The target is an HTH marR-type domain-containing protein from Sphingomonadales.

Target sequence: MMIDIEIREILEADIAFHSKFGMNFIRPEAKIMFLLKQNGPLSIKETMSFLDLSYRGFYILMRRMIEKGHVYVKADDSDGRVKRLVLAESIMDCS

Starting minibinder sequence: KNPKASEKEYFRQFAPLISKVVGMSIDEAEYLLEIFESGDGSEEAFEEIQDIIFEAILKWFAA

Backbone model:
Amino acid sequence: MMIDIEIREILEADIAFHSKFGMNFIRPEAKIMFLLKQNGPLSIKETMSFLDLSYRGFYILMRRMIEKGHVYVKADDSDGRVKRLVLAESIMDCS
Amino acid sequence: KNPKASEKEYFRQFAPLISKVVGMSIDEAEYLLEIFESGDGSEEAFEEIQDIIFEAILKWFAA
């Protein structure tokens, strides 16, 4: 099981790699999945604020992740106008 | 005085971390990074490396 220290190290290494080469070796989809695993469901706005992505870039990425079944969107129980990203059960539950 | 010496040194810093994350040998991780550094790899080759890493990360979540 990955621990928070290893996640932080991976993300720091990817930032350094991007600084040197202009590319990321860690897909931003993985960063989103790390955030959701650590924090539980997050609003779309919250998730986007943790990433250095434009709104358009984030939306394209989120749509792709939904299509691949990695995440889904759930309306917030307390405020139906708020949408939350949730890790798909197939990702979180392995037998 | 190889102007790419510092880049190779920097690449080598990533290899142990990638090896730890994806469960491949350090030599395999260094090879993947060398493919990227060569710039000879097409976008397809780089995307394949990204996919290998992403699949390993998905395995972590599933474990």

All structures and outcomes described here are computed predictions, not measurements.

## Round 1

Binder Ile53, in helix 3 against target Phe25, changes to Val. With Val in place, the target is predicted to be engaged about as well as by the starting sequence, which remains the parent. Val still reaches Phe25, suggesting that the extra carbon is dispensable.

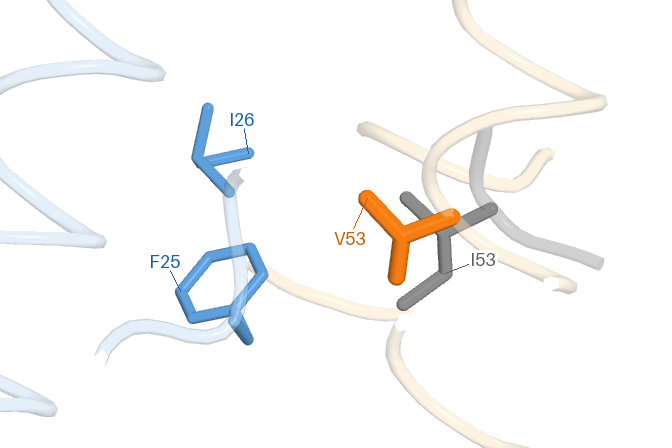
Ile53 to Val, with the old side chain in gray, the new in orange, and target Phe25 and Ile26 in blue. Dashes in these pictures mark polar contacts in a single prediction; only those that persist from model to model count as bonds in the text.

## Round 2

Helix 3 receives Phe46 to Arg, Ile57 to Val and Ala62 to Glu. Phe46 touches target Met23, Ile57 meets Ile26, Ala30 and Phe34, and Ala62 meets Cys94. This binder is expected to bind less avidly than the parent sequence and is discarded. It cannot be placed reliably, but new charges beside nonpolar residues and a smaller side chain at 57 could each contribute.

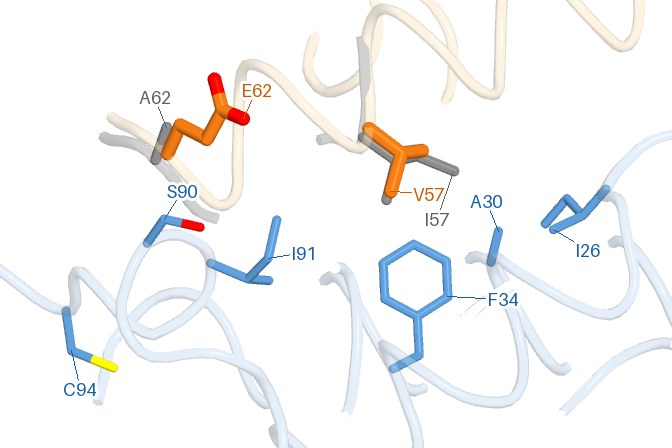
Ile57 to Val and Ala62 to Glu, with target Ile26, Ala30, Phe34 and Cys94.

## Round 3

Phe14 to Lys accompanies Phe54 to Asp. Phe14, in helix 1, covers target Ala13, Ala16 and Phe17; Phe54, in helix 3, meets target Arg27, Glu29, Ala30, Met33 and His70. The modelled interaction loses strength against the parent sequence, and the pair is dropped. No dependable binding geometry emerges; exchanging rings for charges probably sacrifices nonpolar packing.

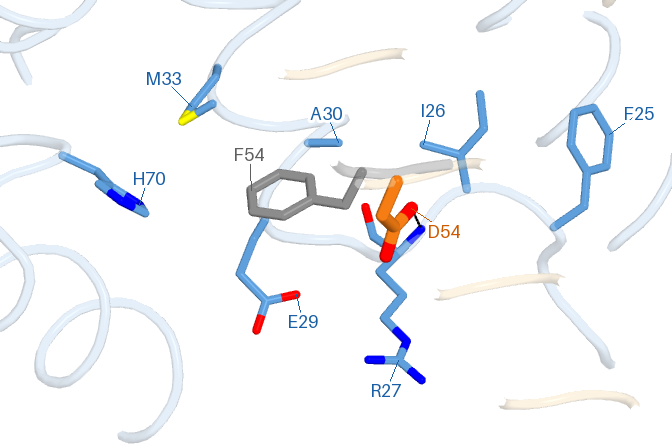
Phe54 to Asp, with target Arg27, Glu29, Ala30, Met33 and His70.

## Round 4

The substitutions are Leu33 to Ile in helix 2 and Gln50 to Met in helix 3. Leu33 grazes target Phe17, while Gln50 hydrogen-bonds to the backbone of target Asn24. Relative to the parent sequence, the pair is predicted to disfavor complex formation and is not kept. The binder's placement is uncertain. Met cannot make the same hydrogen bond, although β-branched Ile might also disturb helix 2.

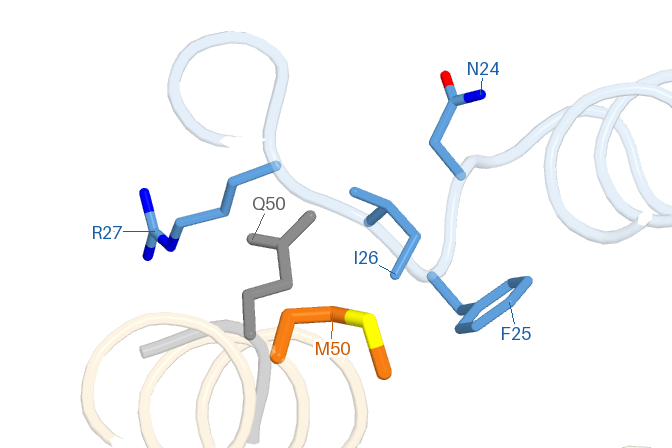
Gln50 to Met, with target Asn24, Phe25, Ile26 and Arg27.

## Round 5

Glu7 to Met alters a helix 1 contact with target Phe21, and Gln50 to Arg replaces the partner of target Asn24. The variant is computed to engage the target more strongly and becomes the parent sequence. Met7 touches both Phe17 and Phe21, while Arg50 preserves the backbone hydrogen bond and lies along target Asn24, Phe25 and Arg27. A nonpolar chain beside aromatic rings and a longer hydrogen-bond donor are both plausible contributors.

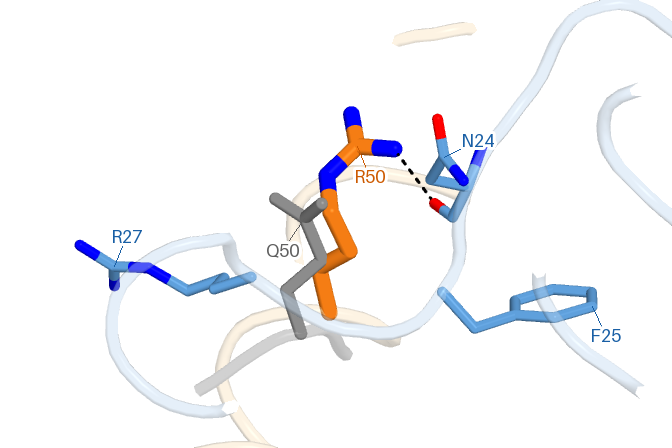
Gln50 to Arg, with target Asn24, Phe25 and Arg27.

## Round 6

Binder Leu58, in helix 3 against target Met33, changes to Ile. With this substitution, predicted engagement roughly matches that of the parent sequence, which stays. Ile keeps Met33 and adds target His70, apparently an equivalent nonpolar fit.

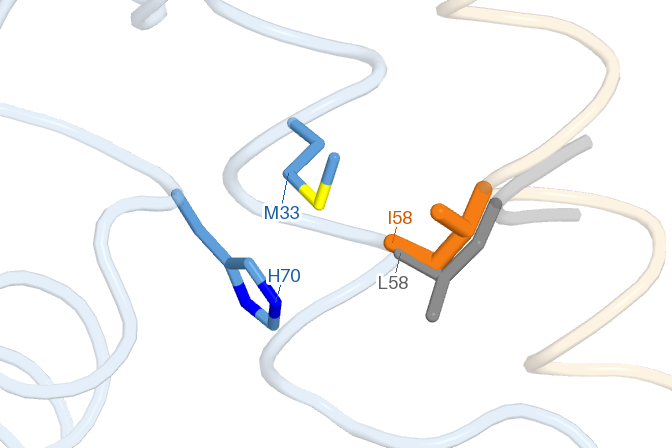
Leu58 to Ile, with target Met33 and His70.

## Round 7

Leu58 to Met accompanies Phe61 to Leu in helix 3. Both original residues touch target Met33, and Phe61 also meets Phe34, Lys37, Leu87 and Ile91. The binder is expected to bind about as avidly as the parent sequence and is not adopted. Leu61 loses Phe34 and Leu87, but its backbone hydrogen-bonds to Lys37, and Met58 reaches Ile91. These changes may offset one another.

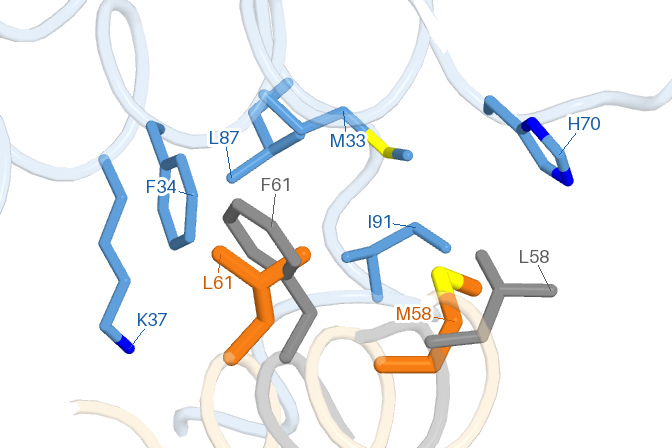
Phe61 to Leu and Leu58 to Met, with target Met33, Phe34, Lys37 and Ile91.

## Round 8

Helix 3 receives Phe54 to His and Trp60 to Pro. Phe54 contacts target Arg27, Glu29 and Ala30, and Trp60 spans target Ile3, Ile7, Phe34 and Lys37. The computed interaction is weaker than that of the parent sequence, so neither is retained. No reliable complex is obtained. Pro removes a broad ring and may break the helix, though its effect is not isolated.

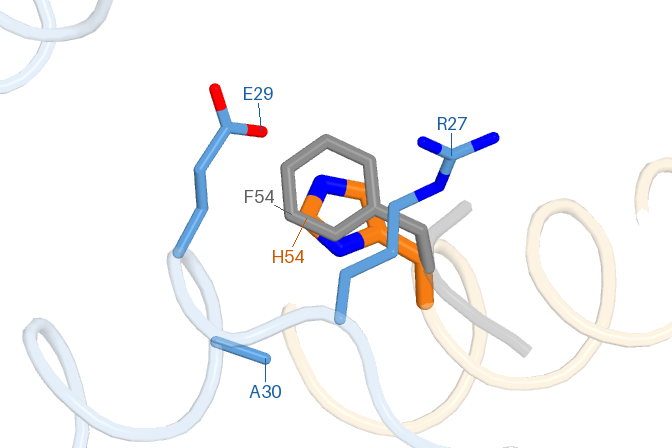
Phe54 to His, with target Arg27, Glu29 and Ala30.

## Round 9

Leu17 to Lys in helix 1 joins Phe54 to His and Glu55 to Pro in helix 3. Leu17 touches target Glu9 and Ile10, Phe54 meets Arg27, Glu29 and Ala30, and Glu55 has no persistent partner. Together they are predicted to favor complex formation, giving a new parent sequence.

Lys17 only brushes Glu9 and Ile10, His54 keeps Arg27 and Ala30, and Pro55 makes no lasting contact. Attraction between Lys17 and Glu9 may help, but the contacts offer no clear explanation. The tolerance of His54 here points toward Pro60 as the liability in round 8.

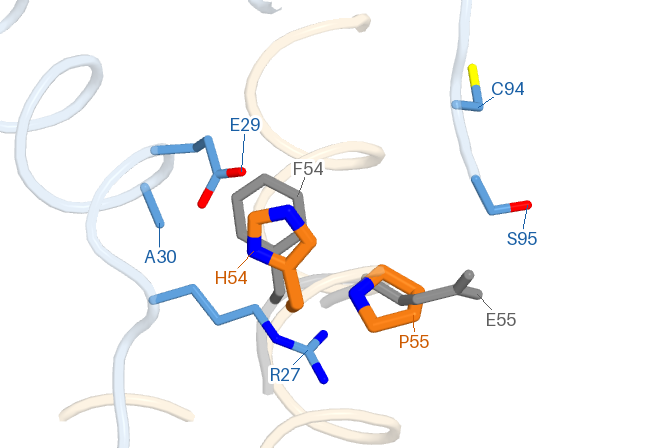
Phe54 to His and Glu55 to Pro, with target Arg27, Glu29, Ala30 and Cys94.

## Round 10

The substitutions are Tyr10 to Phe and Phe14 to Trp in helix 1, with Ile53 to Leu. Tyr10 touches target Phe17, Phe14 meets Ile10, Phe25 and Ile26, and Ile53 skims Phe25. The modelled variant engages the target about as strongly as the parent sequence, which is retained. Phe10 adds target Ala13 and Ala16, Trp14 hydrogen-bonds to the backbone of target Ile10, and Leu53 settles against Phe25. Additional contacts evidently need not improve the prediction.

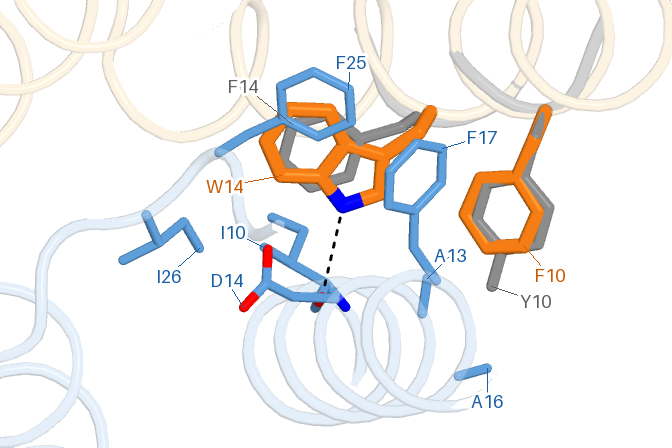
Phe14 to Trp and Tyr10 to Phe, with target Ile10, Ala13, Phe17 and Phe25.

## Round 11

Pro16 to Glu in helix 1 and Ala63 to Gln at the C-terminus replace residues without persistent target contacts. With both in place, the target is predicted to be engaged better than by the parent sequence, and both carry forward. Neither gains a partner, but binder Lys17 now rests against target Glu9, and binder Phe14 trades target Ile10 for Ala13 and Asp14. Removing Pro may help indirectly by regularizing helix 1.

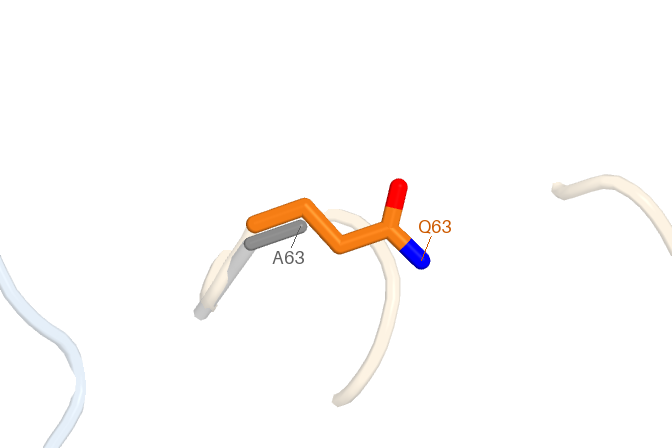
Ala63 to Gln, with no target residue near enough to draw.

## Round 12

Binder Phe11, in helix 1 against target Phe25, changes to Leu. The binder is expected to bind more avidly and becomes the parent sequence. Leu keeps Phe25, while binder Phe14 returns to target Ile10 and binder Val21 to target Ile3. The smaller side chain may let the helix seat more comfortably.

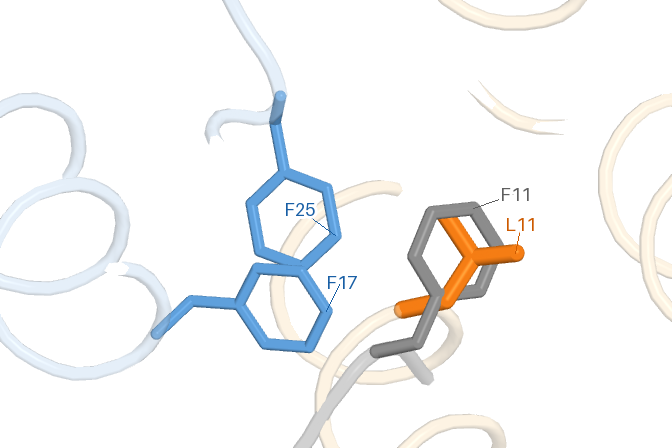
Phe11 to Leu, with target Phe17 and Phe25.

## Round 13

Ile18 to Leu accompanies Glu43 to Arg. Ile18, in helix 1, contacts target Ile10 and Phe34; Glu43, in helix 3, contacts target Met23. The predicted interaction loses a great deal of strength against the parent sequence, and the pair is rejected. Leu18 merely grazes Ile10, Arg43 hardly reaches Met23, and binder Glu47 loses its salt bridge to target Arg27. Altered shape, reversed charge or both may be responsible.

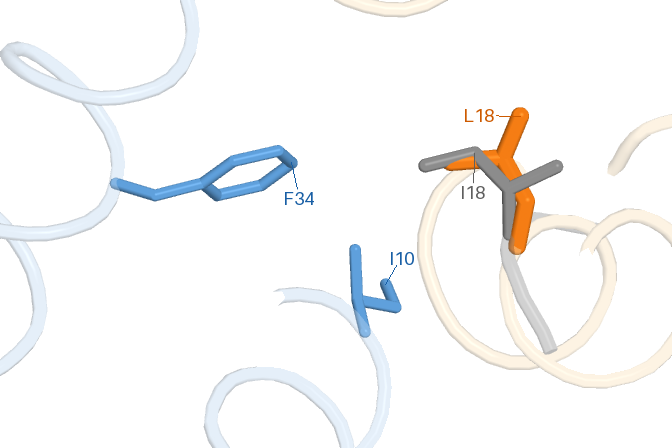
Ile18 to Leu, with target Ile10 and Phe34.

## Round 14

Glu43 to Leu alone changes the binder residue beside target Met23. Relative to the parent sequence, it is computed to disfavor complex formation and is dropped. Leu makes only marginal contact with Met23, and binder Ile57 loses target Ile26. The reach or charge of Glu may matter more here than hydrophobicity.

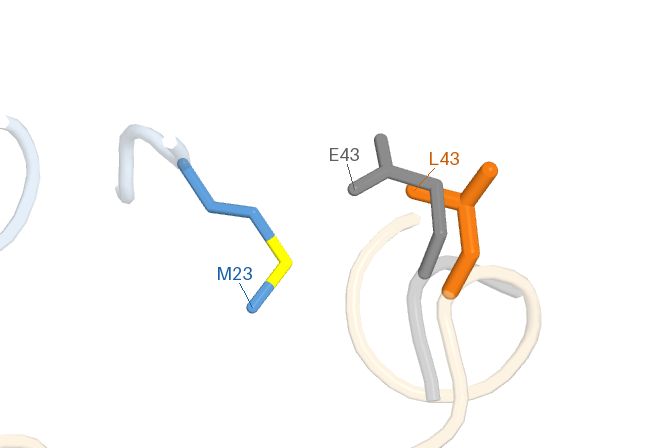
Glu43 to Leu, with target Met23.

## Round 15

Ile35 to Met in helix 2 joins Glu43 to Arg and Phe46 to Ile. Ile35 has no regular target partner, Glu43 touches target Met23, and Phe46 meets Phe17, Met23 and Phe25. The variant is predicted to engage the target far less strongly than the parent sequence and is discarded. Met35 stays off the interface, Arg43 only skims Met23, Ile46 misses Phe25, and the Glu47 salt bridge disappears. Both Arg43 variants lose this bridge, implicating that substitution without isolating it.

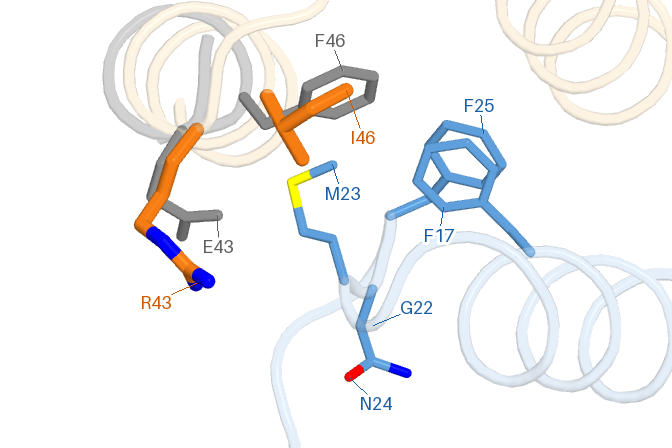
Phe46 to Ile and Glu43 to Arg, with target Phe17, Met23 and Phe25.

## Round 16

Glu43 to Gln accompanies Leu58 to Lys. Glu43 adjoins target Met23, and Leu58 lies against target Met33 and His70. With both in place, modelled engagement is worse than for the parent sequence, which stays. Gln43 keeps Met23, but Lys58 gives up its packing and approaches target Lys68. Repulsion there is a plausible cause, as is the missing negative charge at 43.

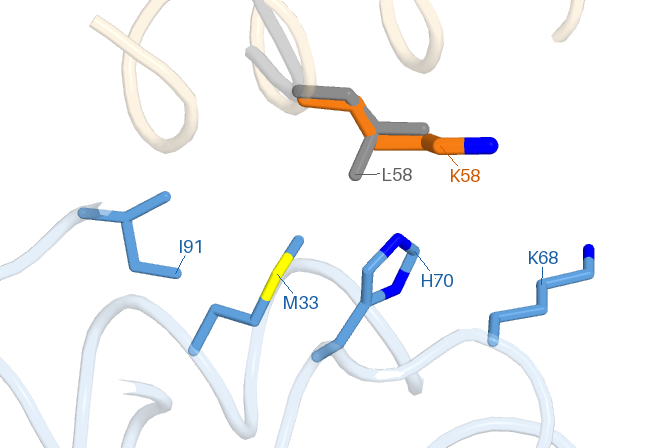
Leu58 to Lys, with target Met33, Lys68 and His70.

## Round 17

Binder Val22, a helix 1 residue without sustained target contact, changes to Thr. The binder is expected to bind about as avidly as the parent sequence and is not adopted. Binder Ile18 loses target Phe34, but Thr resembles Val in shape and also stays off the interface, which may explain the tolerance.

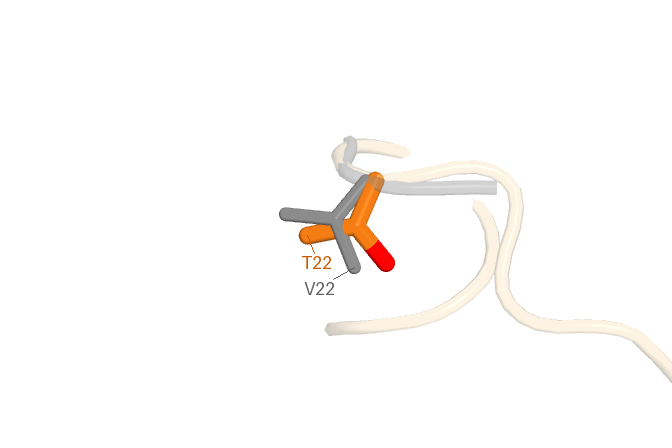
Val22 to Thr, with no target residue close enough to show.

## Round 18

Ile18 to Phe is paired with His54 to Gln. Ile18 touches target Ile10 and Phe34, and His54 touches target Arg27 and Ala30. The computed interaction is far weaker than that of the parent sequence, and neither is kept. Phe18 scarcely meets Ile10, and Gln54 retains only Arg27. Phe may fit poorly where Ile sat, and Gln lacks the ring that seems to cover Ala30.

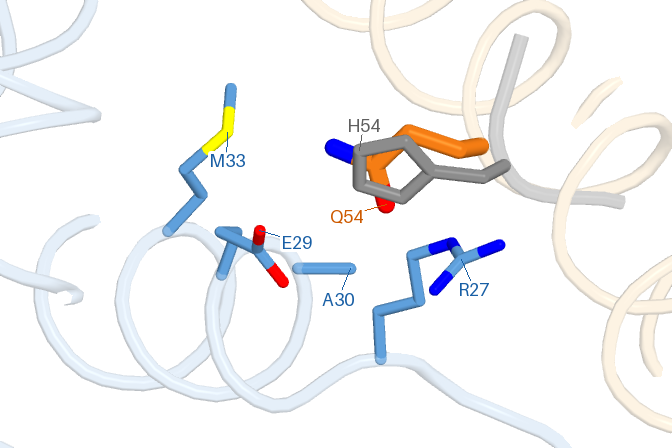
His54 to Gln, with target Arg27, Glu29, Ala30 and Met33.

## Round 19

Val21 to Leu in helix 1 accompanies Ala62 to Leu. Val21 contacts target Ile3, Glu6 and Ile10, and Ala62 contacts target Ile91. Relative to the parent sequence, the pair is predicted to disfavor complex formation sharply and is rejected. Leu21 exchanges Ile3 for Phe34, Leu62 keeps Ile91, and binder Lys17 loses target Glu9 and Ala13. Extra bulk at either site may displace the binder.

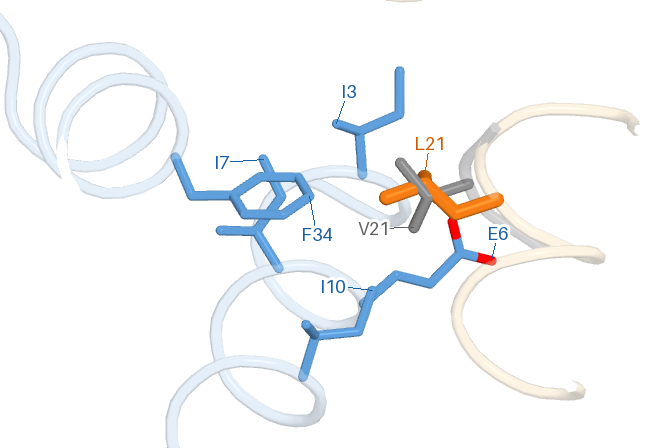
Val21 to Leu, with target Ile3, Glu6, Ile10 and Phe34.

## Final design and target preferences

The best design is the parent sequence established in round 12: KNPKASMKEYLRQFAEKISKVVGMSIDEAEYLLEIFESGDGSEEAFEEIRDIIHPAILKWFAQ

It carries Glu7 to Met, Phe11 to Leu, Pro16 to Glu, Leu17 to Lys, Gln50 to Arg, Phe54 to His, Glu55 to Pro and Ala63 to Gln. Its interface is confidently modelled, and it is predicted to bind far better than the starting sequence. Among these substitutions, only Phe11 to Leu is tested alone.

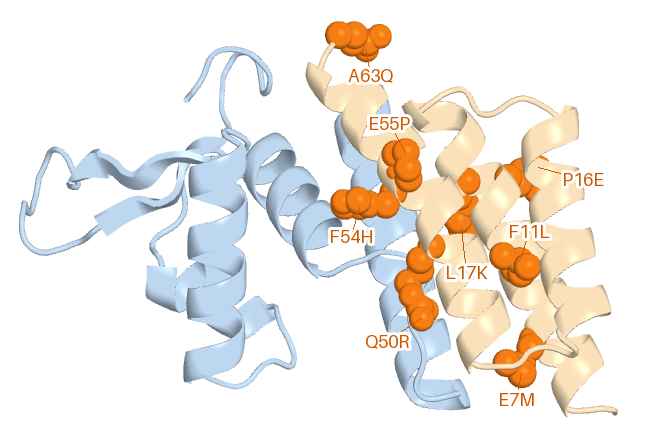
The final complex, with the target in pale blue, the binder in pale orange and the substituted side chains as orange spheres.

The predictions favor a largely nonpolar face built from binder helices 1 and 3. Met7, Tyr10, Leu11, Phe14 and Phe46 cover the target's aromatic patch of Phe17, Phe21 and Phe25, with Leu preferred to Phe at 11. The β-branched Ile18 and Val21 meet target Ile10, while Ile57, Leu58, Trp60 and Phe61 cover the surface around target Ala30, Met33 and Phe34. Conservative nonpolar exchanges are tolerated at binder positions 10, 14, 53, 58 and 61.

Around target Arg27, the favored binder offers salt bridges from Glu47 and Asp51, a ring at 54, and a long donor at 50 that hydrogen-bonds to the target Asn24 backbone. Glu remains preferred at 43, beside target Met23.

The predictions disfavor replacing Glu43 and, on evidence from combined substitutions only, introducing charge at 14, 46, 54, 58 or 62, reshaping Ile18, enlarging Val21 or Ala62, and placing Pro at 60.